A site that mixes exposed hydrocarbon with polar and charged groups poses a double problem: a binder must cover the greasy surface while compensating any polar group it strips of water. The target here, a BppU N-terminal domain-containing protein from Aquimarina, presents such a site, mostly on β-strands. Every structure and binding outcome below is computed rather than measured.

Target sequence: MKTFKMSANSEVKLNVKISTEALVGTNVKLDSKILKKSSTYNFSTNLGNSTDIVNKKLNVVTNCFVTDENIDPILENAVFKITLKDDENEQSYEGKKLKIDDEFFIVFTVVELVKN

Starting nanobody: QVQLQESGGGLVQPGGSLRLSCAASGFTLTPAISGWVRQAPGEGREWVSAINEGGGLIFYADSVKGRFTIARDNVKNTLYLLMDSLKSDDTAVYYCARIFLDYDDPSKLQYYWGQGTQVTVSS

Structure prediction before any mutation:
């Protein structure tokens, strides 16, 4: 389980950067609540104050569709990076890739938000 | 046990319209993807449209873009495919599909299809 150690009483921000030829859609979810939906390749969102989100699980899932091309090199070359930042801390995480079929793969990252 | 039941297929003339429905039940995990897959005679399966858990992604195959619309009713747990301006090339069995993931363990991927509903576009 990946973790992000948050500073006290700080706003926590997430940035998602995606480099791929696939069509993408990203859900940002904190525990069971969806905070952000995006179809862009670079976006940011505020997760909230560290006091309100401690011990919650951040889940970033990007769905990737490829039509009319060989999916394997597109999946291999895809780059997904999320970055978490608060007043004192910043850390980046890679996404895990999972091929579903010849037109569809997902990239996901799960990070637990913990007290420093 | 996941159960998917498609309905709404049939015979229609070129230029016509159909609405497919997929009733779903038996979920123990939240589906990551819900969508429609079709298979024409003698061909492999093809994703027609899909929508992710949060609705942030809606995918359409290029061959159906502008003609088909996916819609979801989370209260009824029902997925729809609205098909307009149908062409003979749209003739296929259409399957409702769900993909379930455990984000902590992706080896627990589960891929479910319904029994399919036949769509035939012919003069």

Numbering is sequential along each chain, not by an antibody scheme. Each round mutates the parent, the best design so far.

## Round 1: Position 53

Mutating Glu53 to Val in CDR2 is predicted to impair binding. The glutamate forms a salt bridge with target Lys29, which valine cannot replace. That loss is a plausible cause, although the variant cannot be placed reliably on the target.

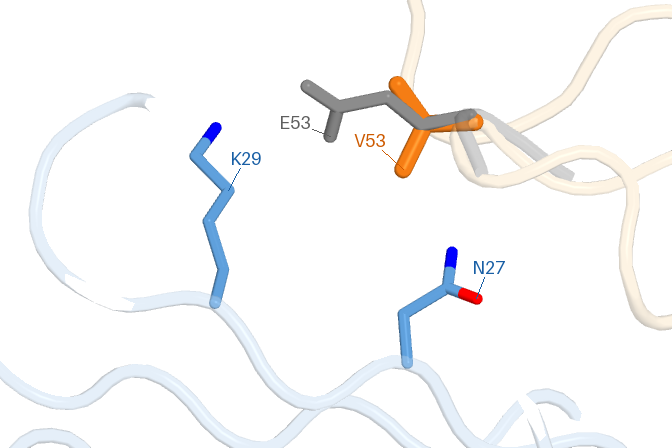
Glu53 to Val, laid onto the parent's pose, with the old side chain gray, the new one orange and target Asn27 and Lys29 blue. Only one of the repeated predictions is pictured each time, with dashes for its possible hydrogen bonds; the text counts only contacts that most of the models share.

## Round 2: Position 54

Gly54 to Gln, also in CDR2, is expected to reduce affinity. The glycine backbone hydrogen-bonds to target Lys37. A side chain might crowd this spot or alter the loop's shape, but the variant's pose is too uncertain to tell.

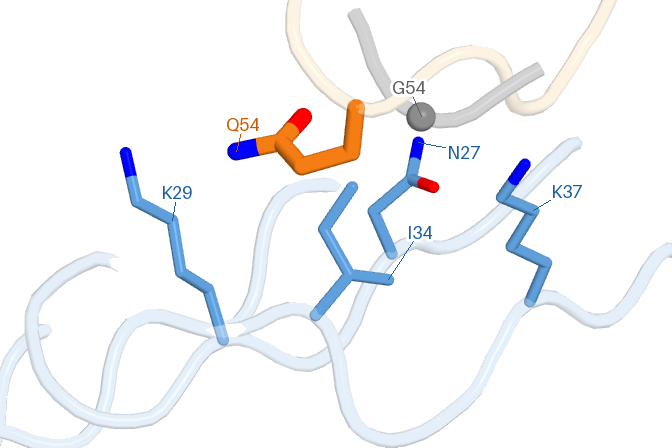
Gly54 to Gln, with target Asn27, Lys29, Ile34 and Lys37.

## Round 3: Position 32

Ala32 to Tyr in CDR1 is predicted to improve binding, and the variant becomes the parent. Alanine scarcely reaches target Asn63. Tyrosine lies against target Val61 and Asn63 and hydrogen-bonds to the latter's side chain and backbone, so a ring with a polar tip appears to suit this mixed surface.

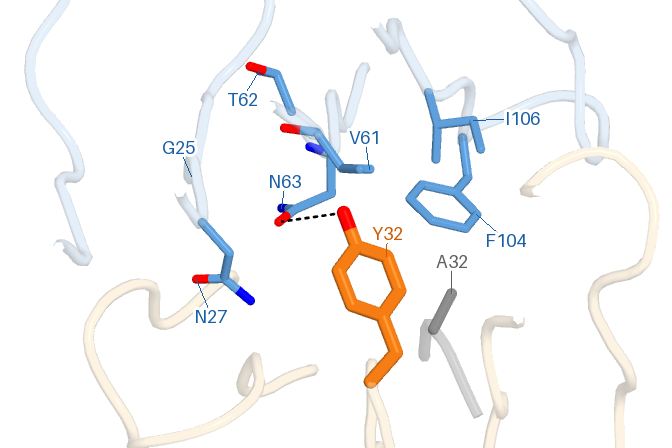
Ala32 to Tyr, with target residues including Val61 and Asn63.

## Round 4: Position 52

With Asn52 to Asp in CDR2, predicted binding is improved, and the mutation is carried forward. Asparagine only grazes target Asn27 and Asn63, whereas aspartate forms a salt bridge with target Lys37. The likely benefit is a complementary charge with almost no change in size.

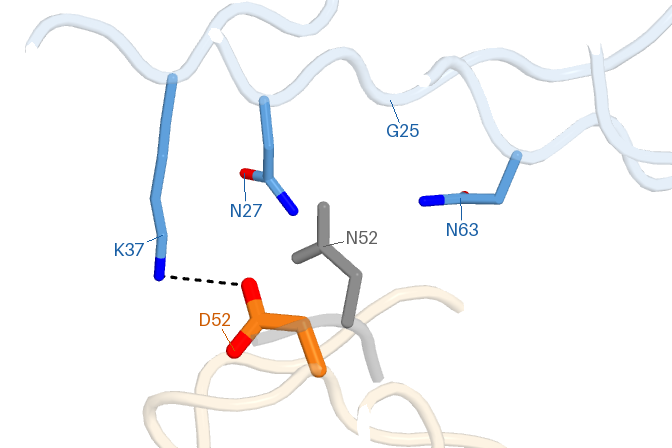
Asn52 to Asp, with target Gly25, Asn27, Lys37 and Asn63.

## Round 5: Positions 32 and 103

Tyr32 to Ala in CDR1, together with Tyr103 to Asp in CDR3, is expected to enhance affinity greatly. Both pass into the new parent.

Binder Tyr103 rests against target Lys29 and Asn59. Aspartate instead forms a salt bridge with Lys29, touches and hydrogen-bonds to target Ser32, and makes a backbone hydrogen bond with Asn59. Meanwhile, binder position 32 gives up its packing and hydrogen bonding, Asp52 loses its salt bridge, and Glu53 gains contact with target Ile34. The new polar network may outweigh the losses, but neither mutation is tested alone in this parent.

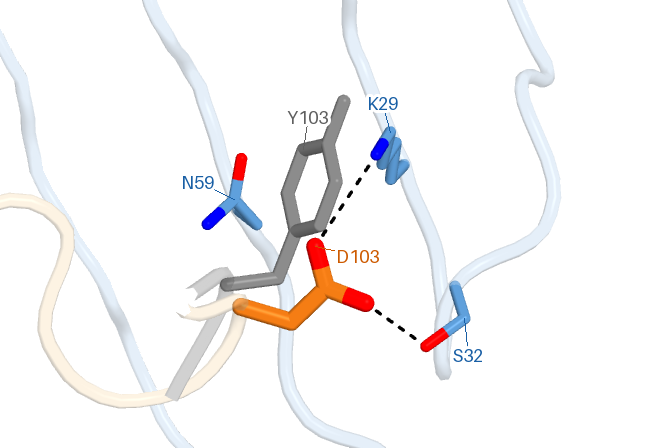
Tyr103 to Asp, with target Lys29, Ser32 and Asn59.

## Round 6: Position 59

Phe59 to Thr in CDR2 is predicted to be strongly deleterious. The phenyl ring covers target Leu23, Phe65 and Thr67, a largely nonpolar patch. Threonine is probably too short and polar to do likewise, though no dependable pose is available to confirm this.

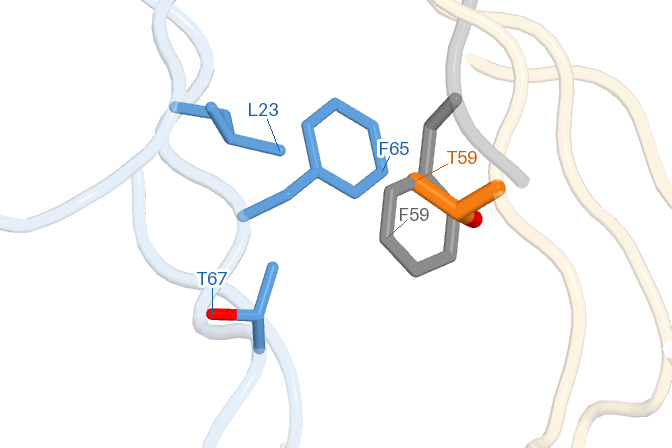
Phe59 to Thr, with target Leu23, Phe65 and Thr67.

## Round 7: Position 107

Ser107 to Asp in CDR3 is far inferior by the score. Serine sits against target Phe108, while aspartate turns to a salt bridge with target Lys96. Binder Asp103 loses part of its network, and Pro106 loses target Val61. The new ion pair seems to come at the expense of the loop's fit.

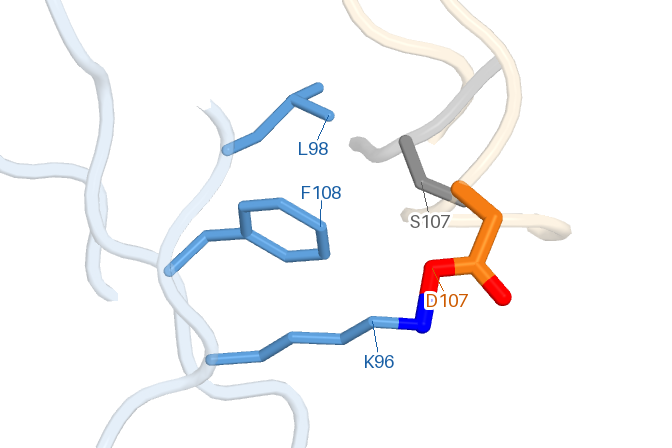
Ser107 to Asp, with target Lys96, Leu98 and Phe108.

## Round 8: Positions 103 and 107

Combining Asp103 to Leu with Ser107 to Phe in CDR3 is expected to reduce affinity sharply. Leucine trades the polar network for packing against target Asn59, Val61, Phe108 and Val110. Phenylalanine finds no lasting partner, and binder Pro106 loses target Val61 and Val110. Leucine may compete for the proline's surface, but the two mutations' effects cannot be separated.

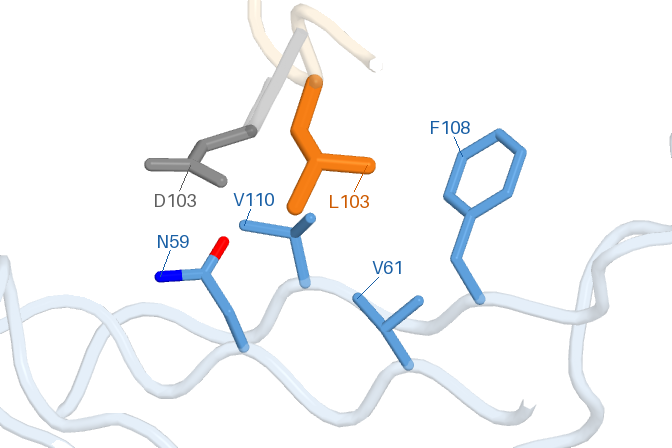
Asp103 to Leu, with the parent laid onto the new pose beside target Asn59, Val61, Phe108 and Val110.

## Round 9: Position 111

Predicted binding is reduced by Tyr111 to Asn in CDR3. Tyrosine leans on target Ile100, whereas asparagine keeps no consistent contact. A short amide presumably cannot cover this hydrophobic side chain as the ring does.

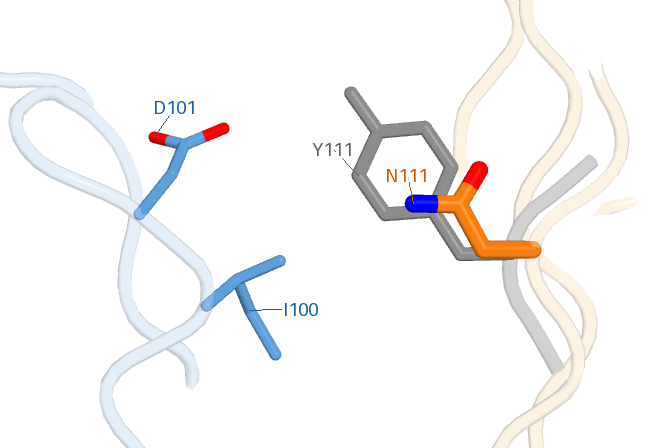
Tyr111 to Asn, with target Ile100 and Asp101.

## Round 10: Position 103

Asp103 to Asn in CDR3 is predicted to be roughly neutral, so the parent keeps aspartate. Asparagine replaces the salt bridge to target Lys29 with a hydrogen bond, retains the backbone bond with Asn59 and loses Ser32. This suggests that a compact hydrogen-bonding group matters more here than the charge itself.

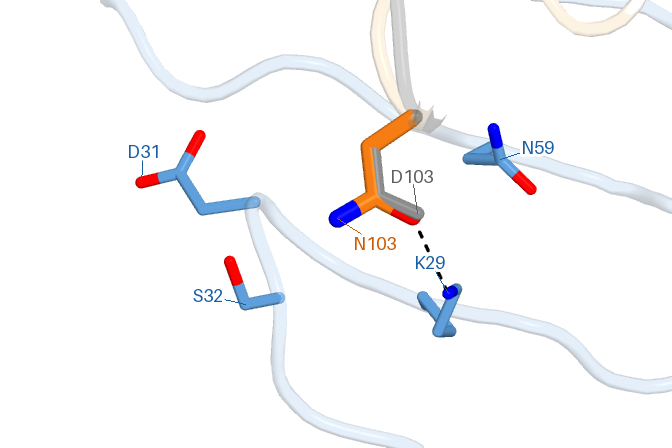
Asp103 to Asn, with target Lys29, Asp31, Ser32 and Asn59.

## Round 11: Positions 59 and 106

Phe59 to Leu in CDR2, paired with Pro106 to Phe in CDR3, is predicted to impair binding severely. Leucine keeps target Phe65 but loses Leu23 and Thr67. The new phenylalanine keeps target Val61 and Phe108 but loses Val110, and binder Asp103 parts from Ser32. Both replacements are hydrophobic, which points to a problem of shape at either position or both.

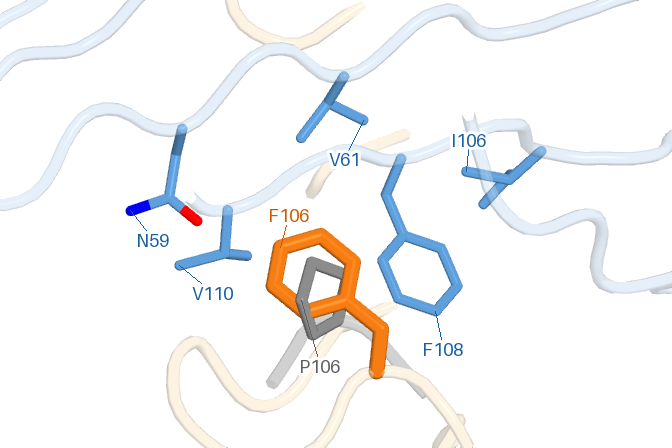
Pro106 to Phe, with target residues including Val61, Phe108 and Val110.

## Round 12: Positions 107 and 111

A CDR3 variant carrying Ser107 to Ala and Tyr111 to Leu is far inferior by the score. The contacts these positions make with target Phe108 and Ile100 disappear: alanine just brushes target Lys96, and leucine has no stable partner. The binder also adopts a different pose, so neither local change can be singled out.

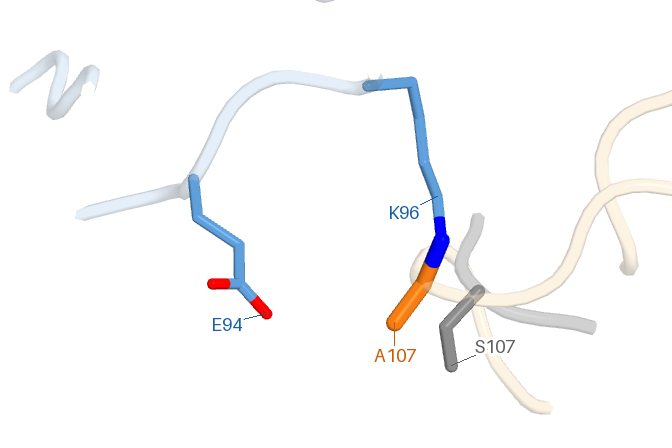
Ser107 to Ala, with the parent laid onto the new pose beside target Glu94 and Lys96.

## Round 13: Positions 57 and 102

With Leu57 to Tyr in CDR2 and Asp102 to Leu in CDR3, predicted binding is greatly reduced. Leu57 fits against target Val24, Gly25 and Phe65, while Asp102 hardly meets target Asn59. Tyrosine may be too bulky, or leucine may disturb CDR3, but without a trustworthy pose the cause stays open.

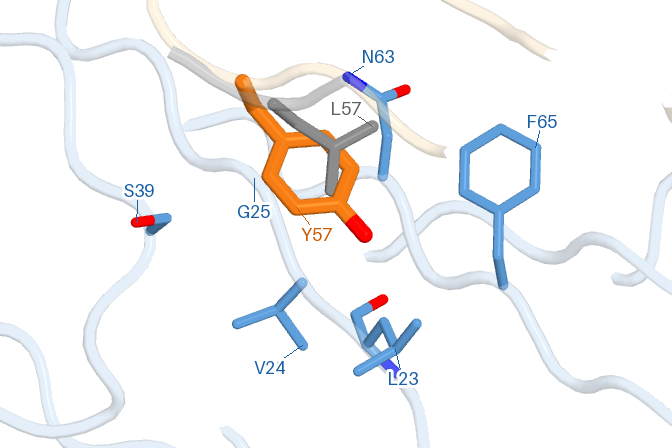
Leu57 to Tyr, with target residues including Val24, Gly25 and Phe65.

## Round 14: Positions 59 and 109

Together, Phe59 to Tyr in CDR2 and Leu109 to Thr in CDR3 are predicted to be highly deleterious. Tyrosine preserves the phenylalanine's contacts. Leucine spans target Leu98 and Ile100, but threonine reaches only Leu98, and binder Asp103, Pro106 and Ser107 also lose packing. The pattern suggests a loosened CDR3, without excluding a cost from the tyrosine hydroxyl.

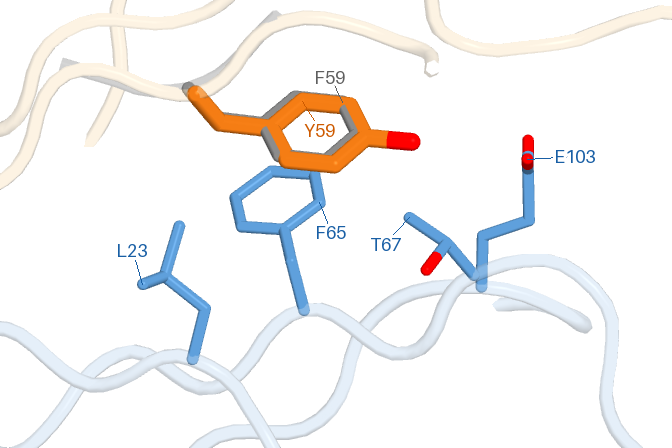
Phe59 to Tyr, with target Leu23, Phe65, Thr67 and Glu103.

## Round 15: Position 101

Leu101 to His in CDR3 is expected to reduce affinity. Leucine contacts target Ile106, while histidine contacts target Val61 instead. Both partners are aliphatic, and the polar imidazole is probably a poorer match for this surface.

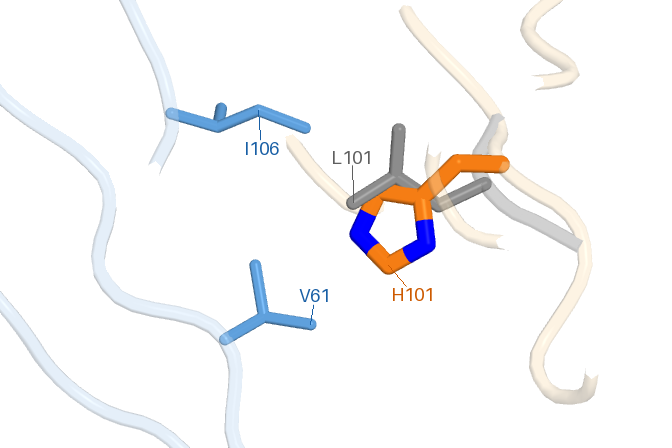
Leu101 to His, with target Val61 and Ile106.

## Round 16: Position 106

Pro106 to Val in CDR3 is predicted to impair binding greatly. Valine retains target Phe108 and Val110 but loses Val61, and binder Asp103 and Ser107 lose their packing against target Ser32 and Phe108, respectively. Proline's constrained backbone may therefore position its neighbors while its ring supplies hydrophobic contact.

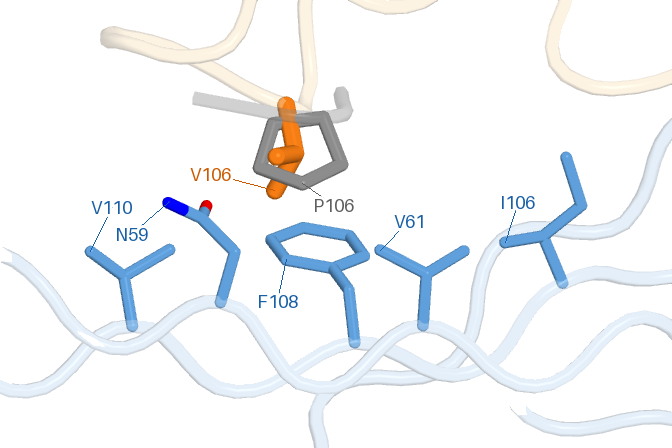
Pro106 to Val, with target residues including Val61, Phe108 and Val110.

## What this target wants

The best design is the parent from round 5, far superior to the start by the score. Its net mutations are Asn52 to Asp and Tyr103 to Asp.

Final sequence: QVQLQESGGGLVQPGGSLRLSCAASGFTLTPAISGWVRQAPGEGREWVSAIDEGGGLIFYADSVKGRFTIARDNVKNTLYLLMDSLKSDDTAVYYCARIFLDDDDPSKLQYYWGQGTQVTVSS

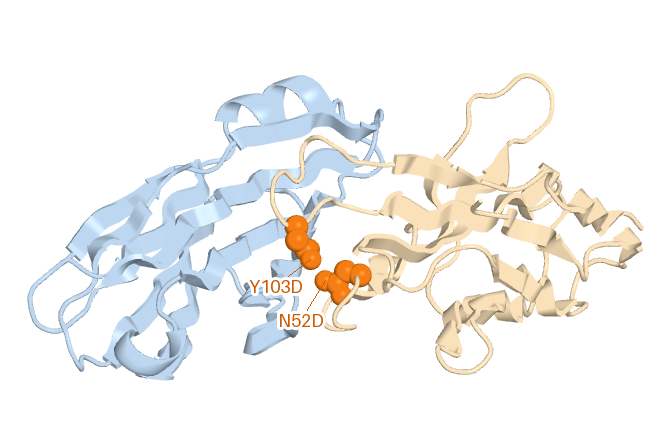
The final complex, with the target pale blue, the binder pale orange and the side chains that differ from the start as orange spheres.

The predictions favor closely fitted nonpolar side chains over the target's strands. In CDR2, Phe59 and probably Leu57 suit the patch around target Phe65. In CDR3, Pro106 covers target Val61, Phe108 and Val110, Leu101 meets Ile106, and Leu109 and Tyr111 cover Ile100, with a small serine preferred at binder position 107. Binder Ile33, Trp47, Ala50, Ile99 and Asp104 also line the interface but are not varied.

Near target Asn27, Lys29 and Lys37, the models favor polar partners: Asp52, which finally hydrogen-bonds to Asn27, Glu53 for its salt bridge, Gly54 for its backbone bonds, and Asp or Asn at binder position 103.

The predictions argue against putting polar groups in place of the hydrophobic contacts, replacing Gly54 or Pro106, and adding a salt bridge or extra bulk at the cost of CDR3's existing fit.